# A helical minibinder on an OmpA-like domain

The surface covered by this binder combines one face of a helix, the neighbouring strands and nearby loops, mixing aromatic and aliphatic side chains with scattered charges. It belongs to an OmpA-like domain-containing protein from unclassified Ignavibacteriota. All structures and outcomes here came from computation, and none was checked by experiment.

Target sequence: MNKLQNIRILSFITLLFMLGLMSCKSQKGNYIHVMPHVNYEFSFEKAETVELSPRLTEFLDYVVVEMQNNKDYYLMITGHSDNTADSETNLKRAIGRANNVAEYVKKKGISADRLKIFNKGASEPIASQNDENSLALNRRVEIKMTF

Starting binder sequence: SAEELERALLEALEAGDEELAAELIRELIRRGLASRGFQFVYGRGSKDVRKRAFQLFQRERRKAFEEAERQ

Backbone model:
């Protein structure tokens, strides 16, 4: 009881600060009329790993249910790699990740025409590639659910 | 800060405070932080929190689109 009250009070104070600071930021750009989406990213443990993790398949099960309930949704799937191999191998790893996601949701009943698949290989890193932690962040699949 | 907003969202989801969670998600969307905010709570939440985070983020993103379209 007191713990939940304290959480709500702290969150309310934080929200009030954000609302006060937001009056200059409440102006909307025209970018809101661009296709709305939520971008989800899931990493792969090793450079060559394309197998879907249990956390990723759990997420995809939620995606399947949501797409079954909303026929206007599309799924954009982009494969990425780190830079530890030649360009051709990096492209194979990246597309392998995206294809495995697409195959999983198709097996669960999502029509292929609701999927858009992209391969970026190593061309769009989100972290430096100077150590293993940074390389791991780039070994990823990007999943956008659009509507 | 973005970190405070993300921690508040995780706490709201853990407490089952859906109304507060939705408000925090709307702020994340407005700031362009929806993806980062989702990853924060999805990586740290229980199974129930992860499912709820997915449901609420999708709902609030759809609402934001519908509001922008009426303008």
């Amino acid at each position: 009881m007191n713990k939940l009250q304290n959480i709500r009070i702290l969150s309310f104070i934080t929200l009030l600060f954000m609302l006060g600071l937001m009056s200059c930021k409440s102006q909307k750009g025209n970018y809101i009329h661009v296709m709305p989406h939520v971008n989800y990213e899931f990493s792969f443990e090793k450079a060559e790993t394309v197998e879907l993790s249990p956390r990723l398949t759990e997420f995809l099960d939620y995606v399947v249910v949501e797409m079954q309930n909303n026929k206007d949704y599309y799924l954009m799937i982009t494969g990425h790699s780190d830079n530890t191999a030649d360009s051709e191998t990096n492209l194979k790893r990246a597309i392998g990740r995206a294809n495995n996601v697409a195959e999983y949701v198709k097996k669960k009943g999502i029509s292929a025409d609701r999927l858009k698949i992209f391969n970026k290989g190593a061309s769009e890193p989100i972290a430096s590639q100077n150590d293993e932690n940074s390389l791991a962040l780039n070994r990823r699949v990007e999943i956008k659910m659009t509507f | 800060s973005a970190e405070e907003l993300e921690r508040a969202l995780l706490e709201a989801l853990e407490a089952g405070d859906e109304e507060l969670a939705a408000e925090l998600i709307r702020e994340l969307i407005r700031r362009g932080l929806a993806s980062r905010g989702f990853q924060f709570v999805y990586g740290r939440g229980s199974k129930d929190v992860r499912k709820r985070a997915f449901q609420l983020f999708q709902r609030e993103r759809r609402k934001a689109f519908e509001e922008a379209e009426r303008q």

The 71-residue minibinder presented its third and fourth helices to the target. Each variant was built on, and compared with, the best design up to that point, called the baseline.

## 1. D17E and L20F

Binder D17, in a loop, and L20, in helix 2, had no lasting contact with the target. With D17E and L20F in place, predicted binding was about the same as for the baseline. Neither new side chain engaged the target, which probably explains the indifference. The starting design remained the baseline.

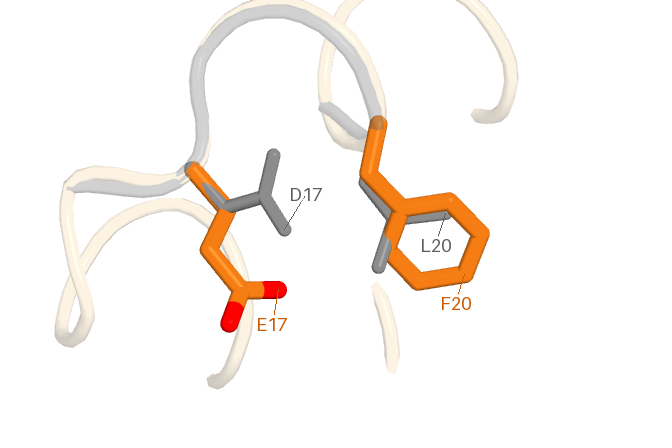
D17E and L20F, with the old binder laid onto the new pose, old side chains in gray and new ones in orange; target residues, blue in these close-ups, are too distant to appear. Dashes in these pictures mark polar contacts in a single prediction; the text follows the consensus of the predictions, so the two can differ.

## 2. G43W and R50K

Binder G43, in helix 3, only grazed target R55. Binder R50, in helix 4, lay against that same arginine despite their like charges and formed a salt bridge with target E58. Carrying G43W and R50K, the binder was predicted to attach far less firmly, and both swaps were dropped.

The tryptophan reached target F42 and R55, while the lysine left E58 for target Y62. The binder moved, and its Y42 lost hold of target F42 and R55. Added bulk may have displaced that tyrosine, though the lost salt bridge could also be responsible.

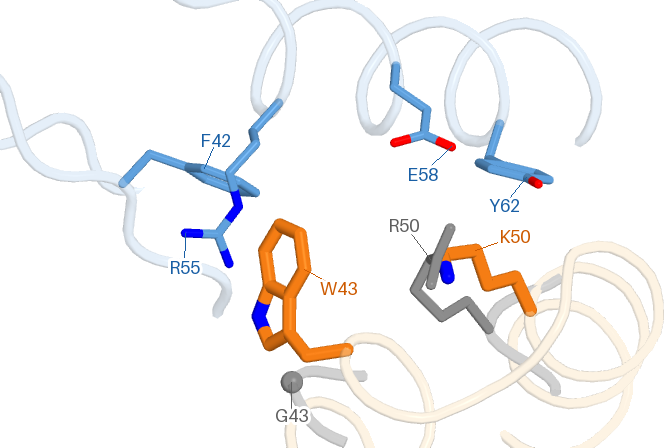
G43W and R50K with target F42, R55, E58 and Y62.

## 3. R50K and A68G

Here R50K, at the arginine bridging to target E58, was paired with A68G, at a helix 4 residue with no regular target contact. On assessment, the modelled binder fell far short of the baseline, and neither swap was kept.

The lysine retained the salt bridge but no longer lay against target R55, and binder Y42 lost its hydrogen bonds to target R55 and E58. Positive charge alone may therefore be insufficient at position 50, although glycine could also have loosened the helix.

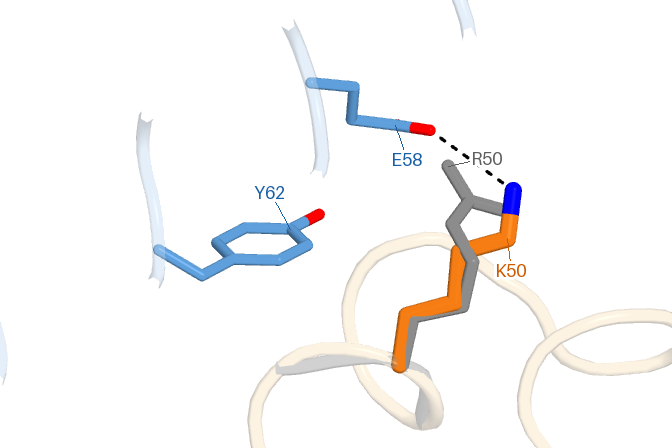
R50K with target E58 and Y62, the old binder superimposed on the new pose.

## 4. E27K and Y42H

Binder E27 sat in helix 2, off the interface. Binder Y42, in helix 3, nestled among target F42, R55, F59 and Y62, hydrogen bonding to R55, E58 and the backbone of F59. Once E27K and Y42H were introduced, the predicted interaction weakened, so the baseline stood.

The lysine made no contact, and the histidine touched only target R55. A smaller, more polar ring probably filled this aromatic pocket poorly, though the swap was not tried alone.

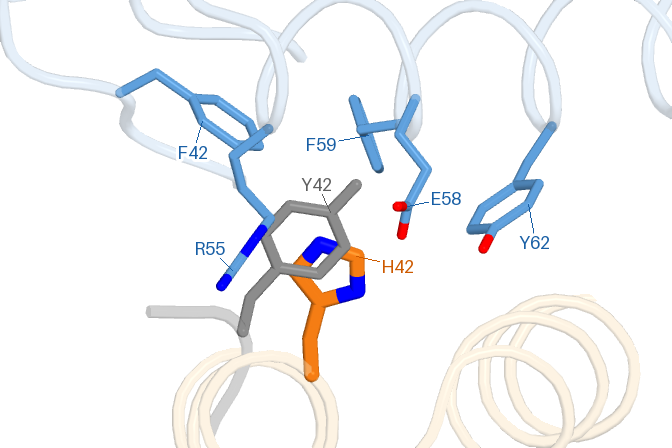
Y42H with target F42, R55, E58, F59 and Y62.

## 5. Q58L and R62E

In helix 4, binder Q58 hydrogen bonded to target Y40 and rested against E66 and M145. Binder R62 paired with target D72, hydrogen bonded to N70 and leaned on Y73 and F147. With Q58L and R62E in place, computed binding was weaker, and the pair was discarded.

Leucine preserved the packing but could not bond to target Y40. Glutamate bonded to target Y73 and touched F147, but lost N70 and D72. Either loss could have mattered, and an acid seems ill suited to the neighbourhood of D72.

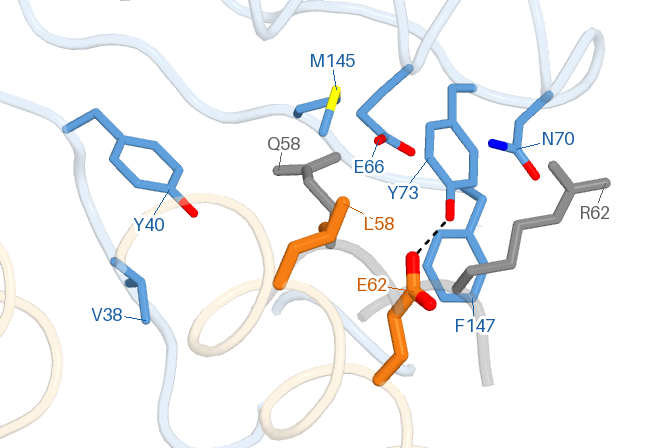
Q58L and R62E with target V38, Y40, E66, N70, Y73, M145 and F147.

## 6. S1V and F65Y

Binder S1 had no stable target contact, while F65, late in helix 4, lay against target P36 and F147. Carrying S1V and F65Y, the binder was expected to attach about as firmly as the baseline, which was retained.

The valine stayed clear of the target, and the tyrosine kept both partners, apparently gaining nothing from its hydroxyl. The binder repositioned, and its R61 stopped resting against target H37.

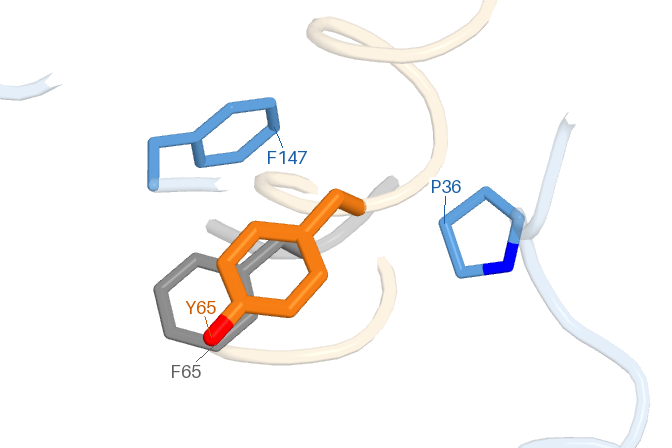
F65Y with target P36 and F147.

## 7. R50Q and F65V

These swaps replaced the binder arginine beside target R55 and E58, and the phenylalanine against target P36 and F147. When R50Q and F65V were assessed, the binder was predicted to underperform the baseline by a wide margin and was set aside.

It could not be placed reliably, so its contacts were unknown. Glutamine cannot form a salt bridge, and valine is short and a poor helix former, so either might have contributed.

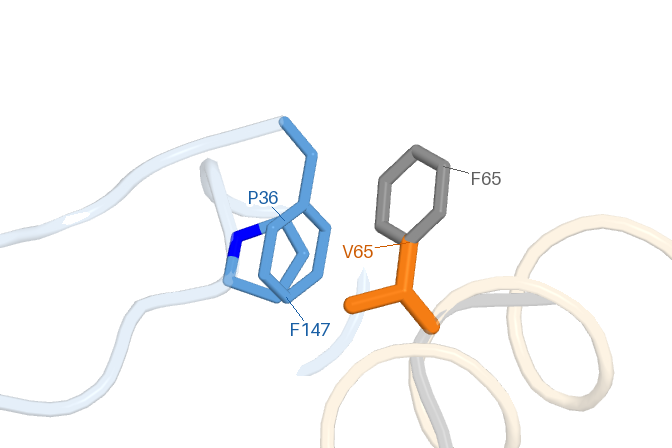
F65V with target P36 and F147, the variant laid onto the earlier design's pose.

## 8. L20Y and R62Y

Binder L20 had no persistent target partner, whereas R62 engaged target N70, D72, Y73 and F147. Once L20Y and R62Y were introduced, the modelled interaction weakened sharply, and neither was kept.

No dependable binding orientation emerged. Losing the arginine's charge and reach was a plausible cause, but an effect of the helix 2 tyrosine could not be excluded.

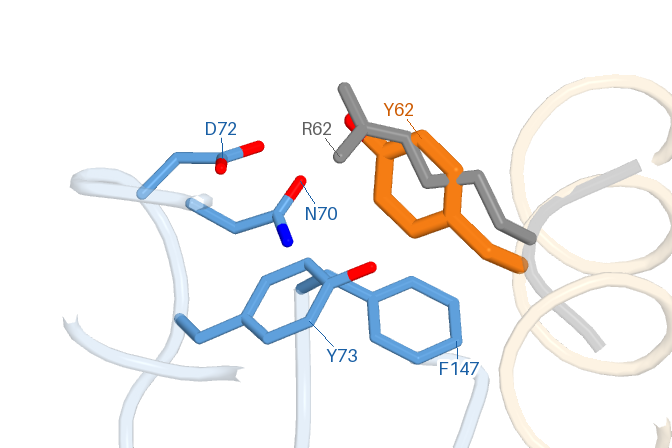
R62Y with target N70, D72, Y73 and F147, the variant placed in the earlier design's pose.

## 9. K47R and F65K

Binder K47, in helix 4, brushed target E58 and Y62, and binder F65 contacted target P36 and F147. With K47R and F65K in place, predicted binding was about unchanged, and the starting design stayed the baseline.

The arginine remained peripheral. In an adjusted pose, the lysine touched both of the phenylalanine's partners, suggesting that its methylene chain could stand in for a ring.

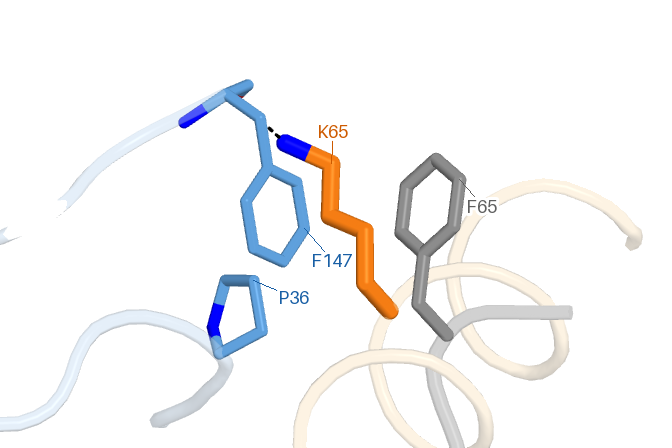
F65K with target P36 and F147.

## 10. Y42F

This single swap removed the hydroxyl from the binder tyrosine lodged among target F42, R55, F59 and Y62. Carrying Y42F, the binder was predicted to attach more firmly, and it became the baseline.

The phenylalanine kept all four neighbours and the bond from its backbone to target R55, while giving up the hydrogen bonds to target E58 and F59. Those bonds may not have repaid the cost of stripping water from the hydroxyl. Together with the histidine variant, this suggested a pocket that preferred a large nonpolar ring.

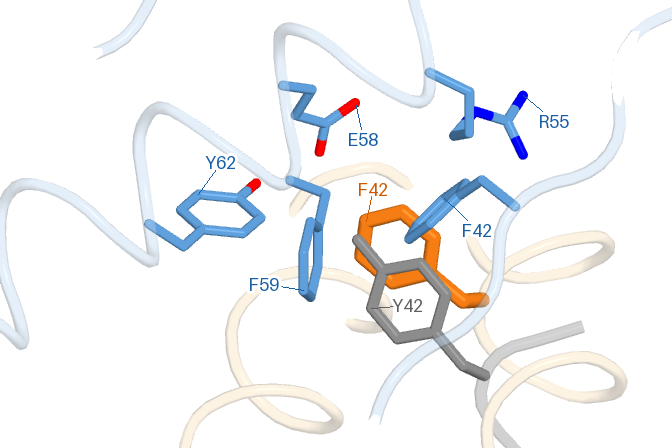
Y42F with target F42, R55, E58, F59 and Y62.

## 11. R61L

In the new baseline, binder R61 in helix 4 touched only target V38. Assessed with R61L, the binder performed like the baseline in the model, and the swap was not adopted.

Leucine contacted target H37 as well as V38. The arginine's charge thus seemed dispensable, although the added packing brought no evident benefit.

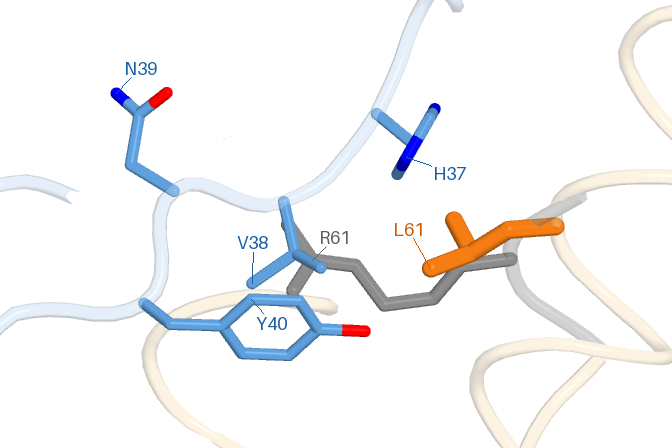
R61L with target H37, V38, N39 and Y40.

## 12. R62F

Binder R62 now hydrogen bonded to target N70 and Y73 and lay against F147. Once R62F was introduced, the computed interaction weakened, so the arginine stayed.

The binder shifted, and the ring settled against target Y73 and F147 without either hydrogen bond. This isolated swap suggested that aromatic packing could not replace the arginine's polar contacts, consistent with the glutamate and tyrosine variants.

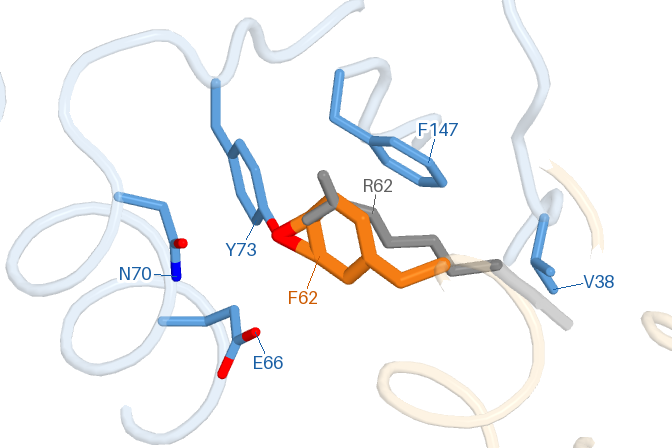
R62F with target V38, E66, N70, Y73 and F147.

## 13. Q58R

Binder Q58 still bonded to target Y40 while touching E66 and M145. With Q58R in place, binding was predicted to be weaker, and the swap was rejected.

The arginine gained a salt bridge to target E66 and a hydrogen bond to Y73, but abandoned Y40 and M145. Binder R62 also came away from target F147. Both replacements tried at position 58 lost the Y40 bond, which may have been worth more than a new ion pair.

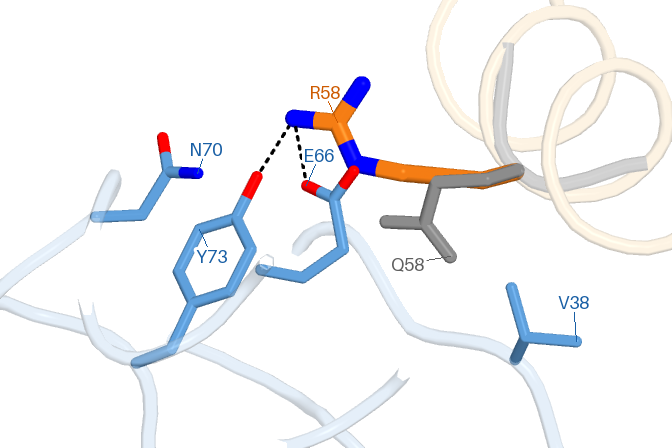
Q58R with target V38, E66, N70 and Y73, the old binder overlaid on the new pose.

## 14. F57V and R61L

Binder F57, in helix 4, had no consistent target contact, and R61, one turn along, touched target V38. Carrying F57V and R61L, the binder was expected to attach more firmly, and both swaps entered the baseline.

The binder reseated itself, with the valine against target V38 and Y40 and the leucine against target P36, H37, V38 and F147. Since R61L alone had made little difference, the gain depended on F57V, by itself or in partnership. Removing the bulky ring perhaps let the helix fit more snugly.

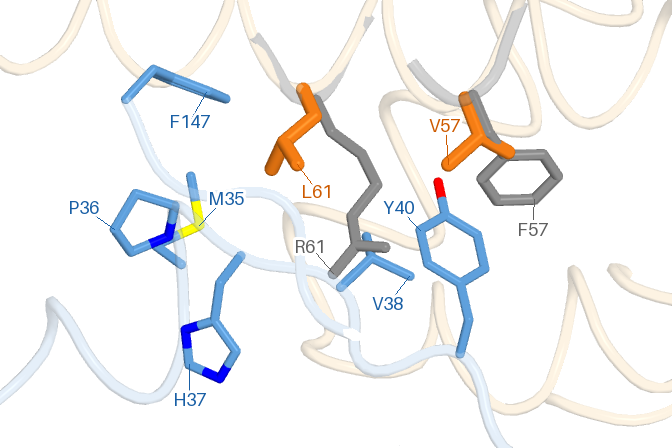
F57V and R61L with target M35, P36, H37, V38, Y40 and F147, the old binder laid onto the new pose.

## 15. Q39K and F65K

Binder Q39, in helix 3, hydrogen bonded to target E41, while binder F65 by now touched only target F147. When Q39K and F65K were assessed, the binder outperformed the baseline in the prediction, and both were carried forward.

The pose changed again, with binder K65 lying along target M35, P36 and F147 and binder K39 only skimming target E41 and L137. Broader packing or attraction to E41 might have helped. Neither swap was isolated, and F65K had brought no gain alongside K47R in the starting design.

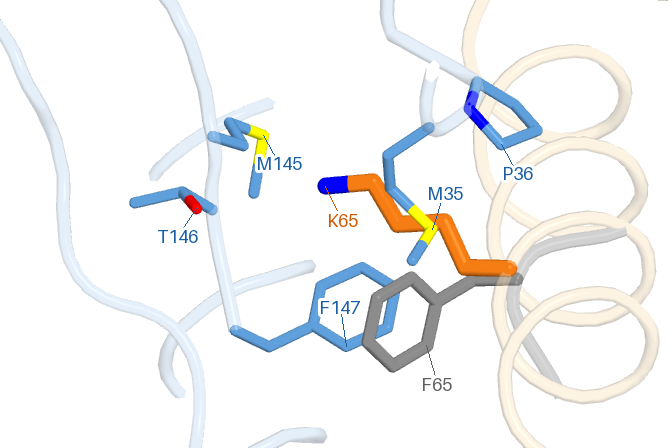
F65K with target M35, P36, M145, T146 and F147, the old binder superimposed on the new pose.

## 16. R50Q and R62L

Binder R50 still lay against target R55 and bridged to E58. Binder R62 bridged to target D72, bonded to Y73 and rested on Y73 and F147. Once R50Q and R62L were introduced, the predicted interaction weakened greatly, and the baseline was kept.

The model gave no trustworthy placement. Removing both salt-bridging arginines probably cost the binder two anchors, though their shares could not be separated.

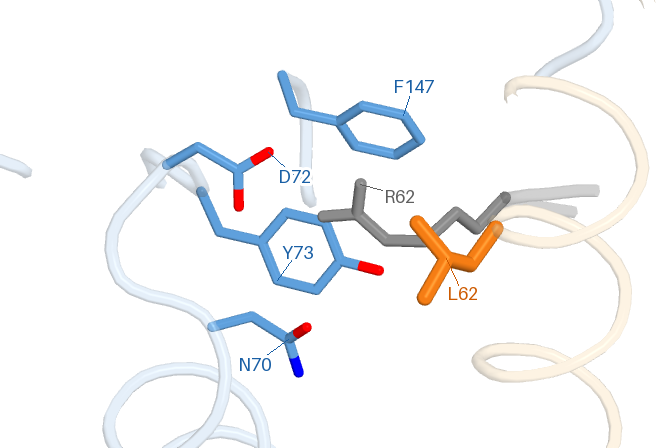
R62L with target N70, D72, Y73 and F147, the variant laid onto the earlier design's pose.

## What the predictions favor

The best design was variant 15, combining Q39K, Y42F, F57V, R61L and F65K. It was predicted to bind far better than the starting design, with a confidently modelled interface.

Final binder sequence: SAEELERALLEALEAGDEELAAELIRELIRRGLASRGFKFVFGRGSKDVRKRAFQLVQRELRKAKEEAERQ

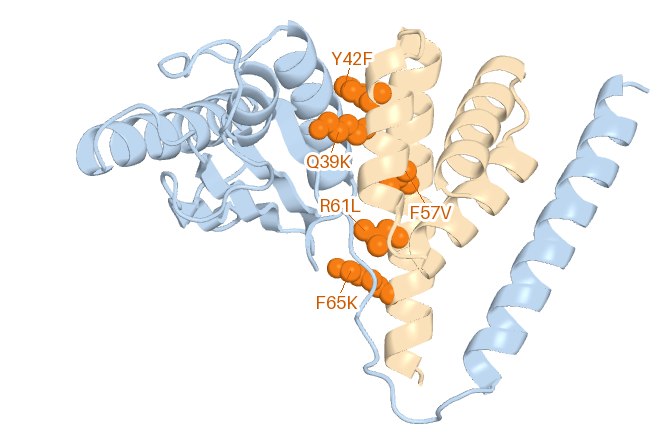
The final complex, with the target in pale blue, the binder in pale orange and side chains that differ from the start as orange spheres.

The predictions favored an aromatic core against target Y40, F42, F59 and Y62. Binder F38 and F54 contributed throughout but were never varied, and position 42 did best with phenylalanine. Along target M35 to V38, they favored valine at binder position 57 together with leucine at 61, and accepted an aromatic ring or lysine at 65.

They also favored three polar binder residues: R50 beside target E58, Q58 bonding to target Y40, and R62 reaching target D72 and Y73. Every variant that changed one of these fared worse, although position 50 was never altered alone. On this evidence, a binder should avoid a small polar ring at 42, trading the Y40 hydrogen bond for a salt bridge, and giving up either arginine.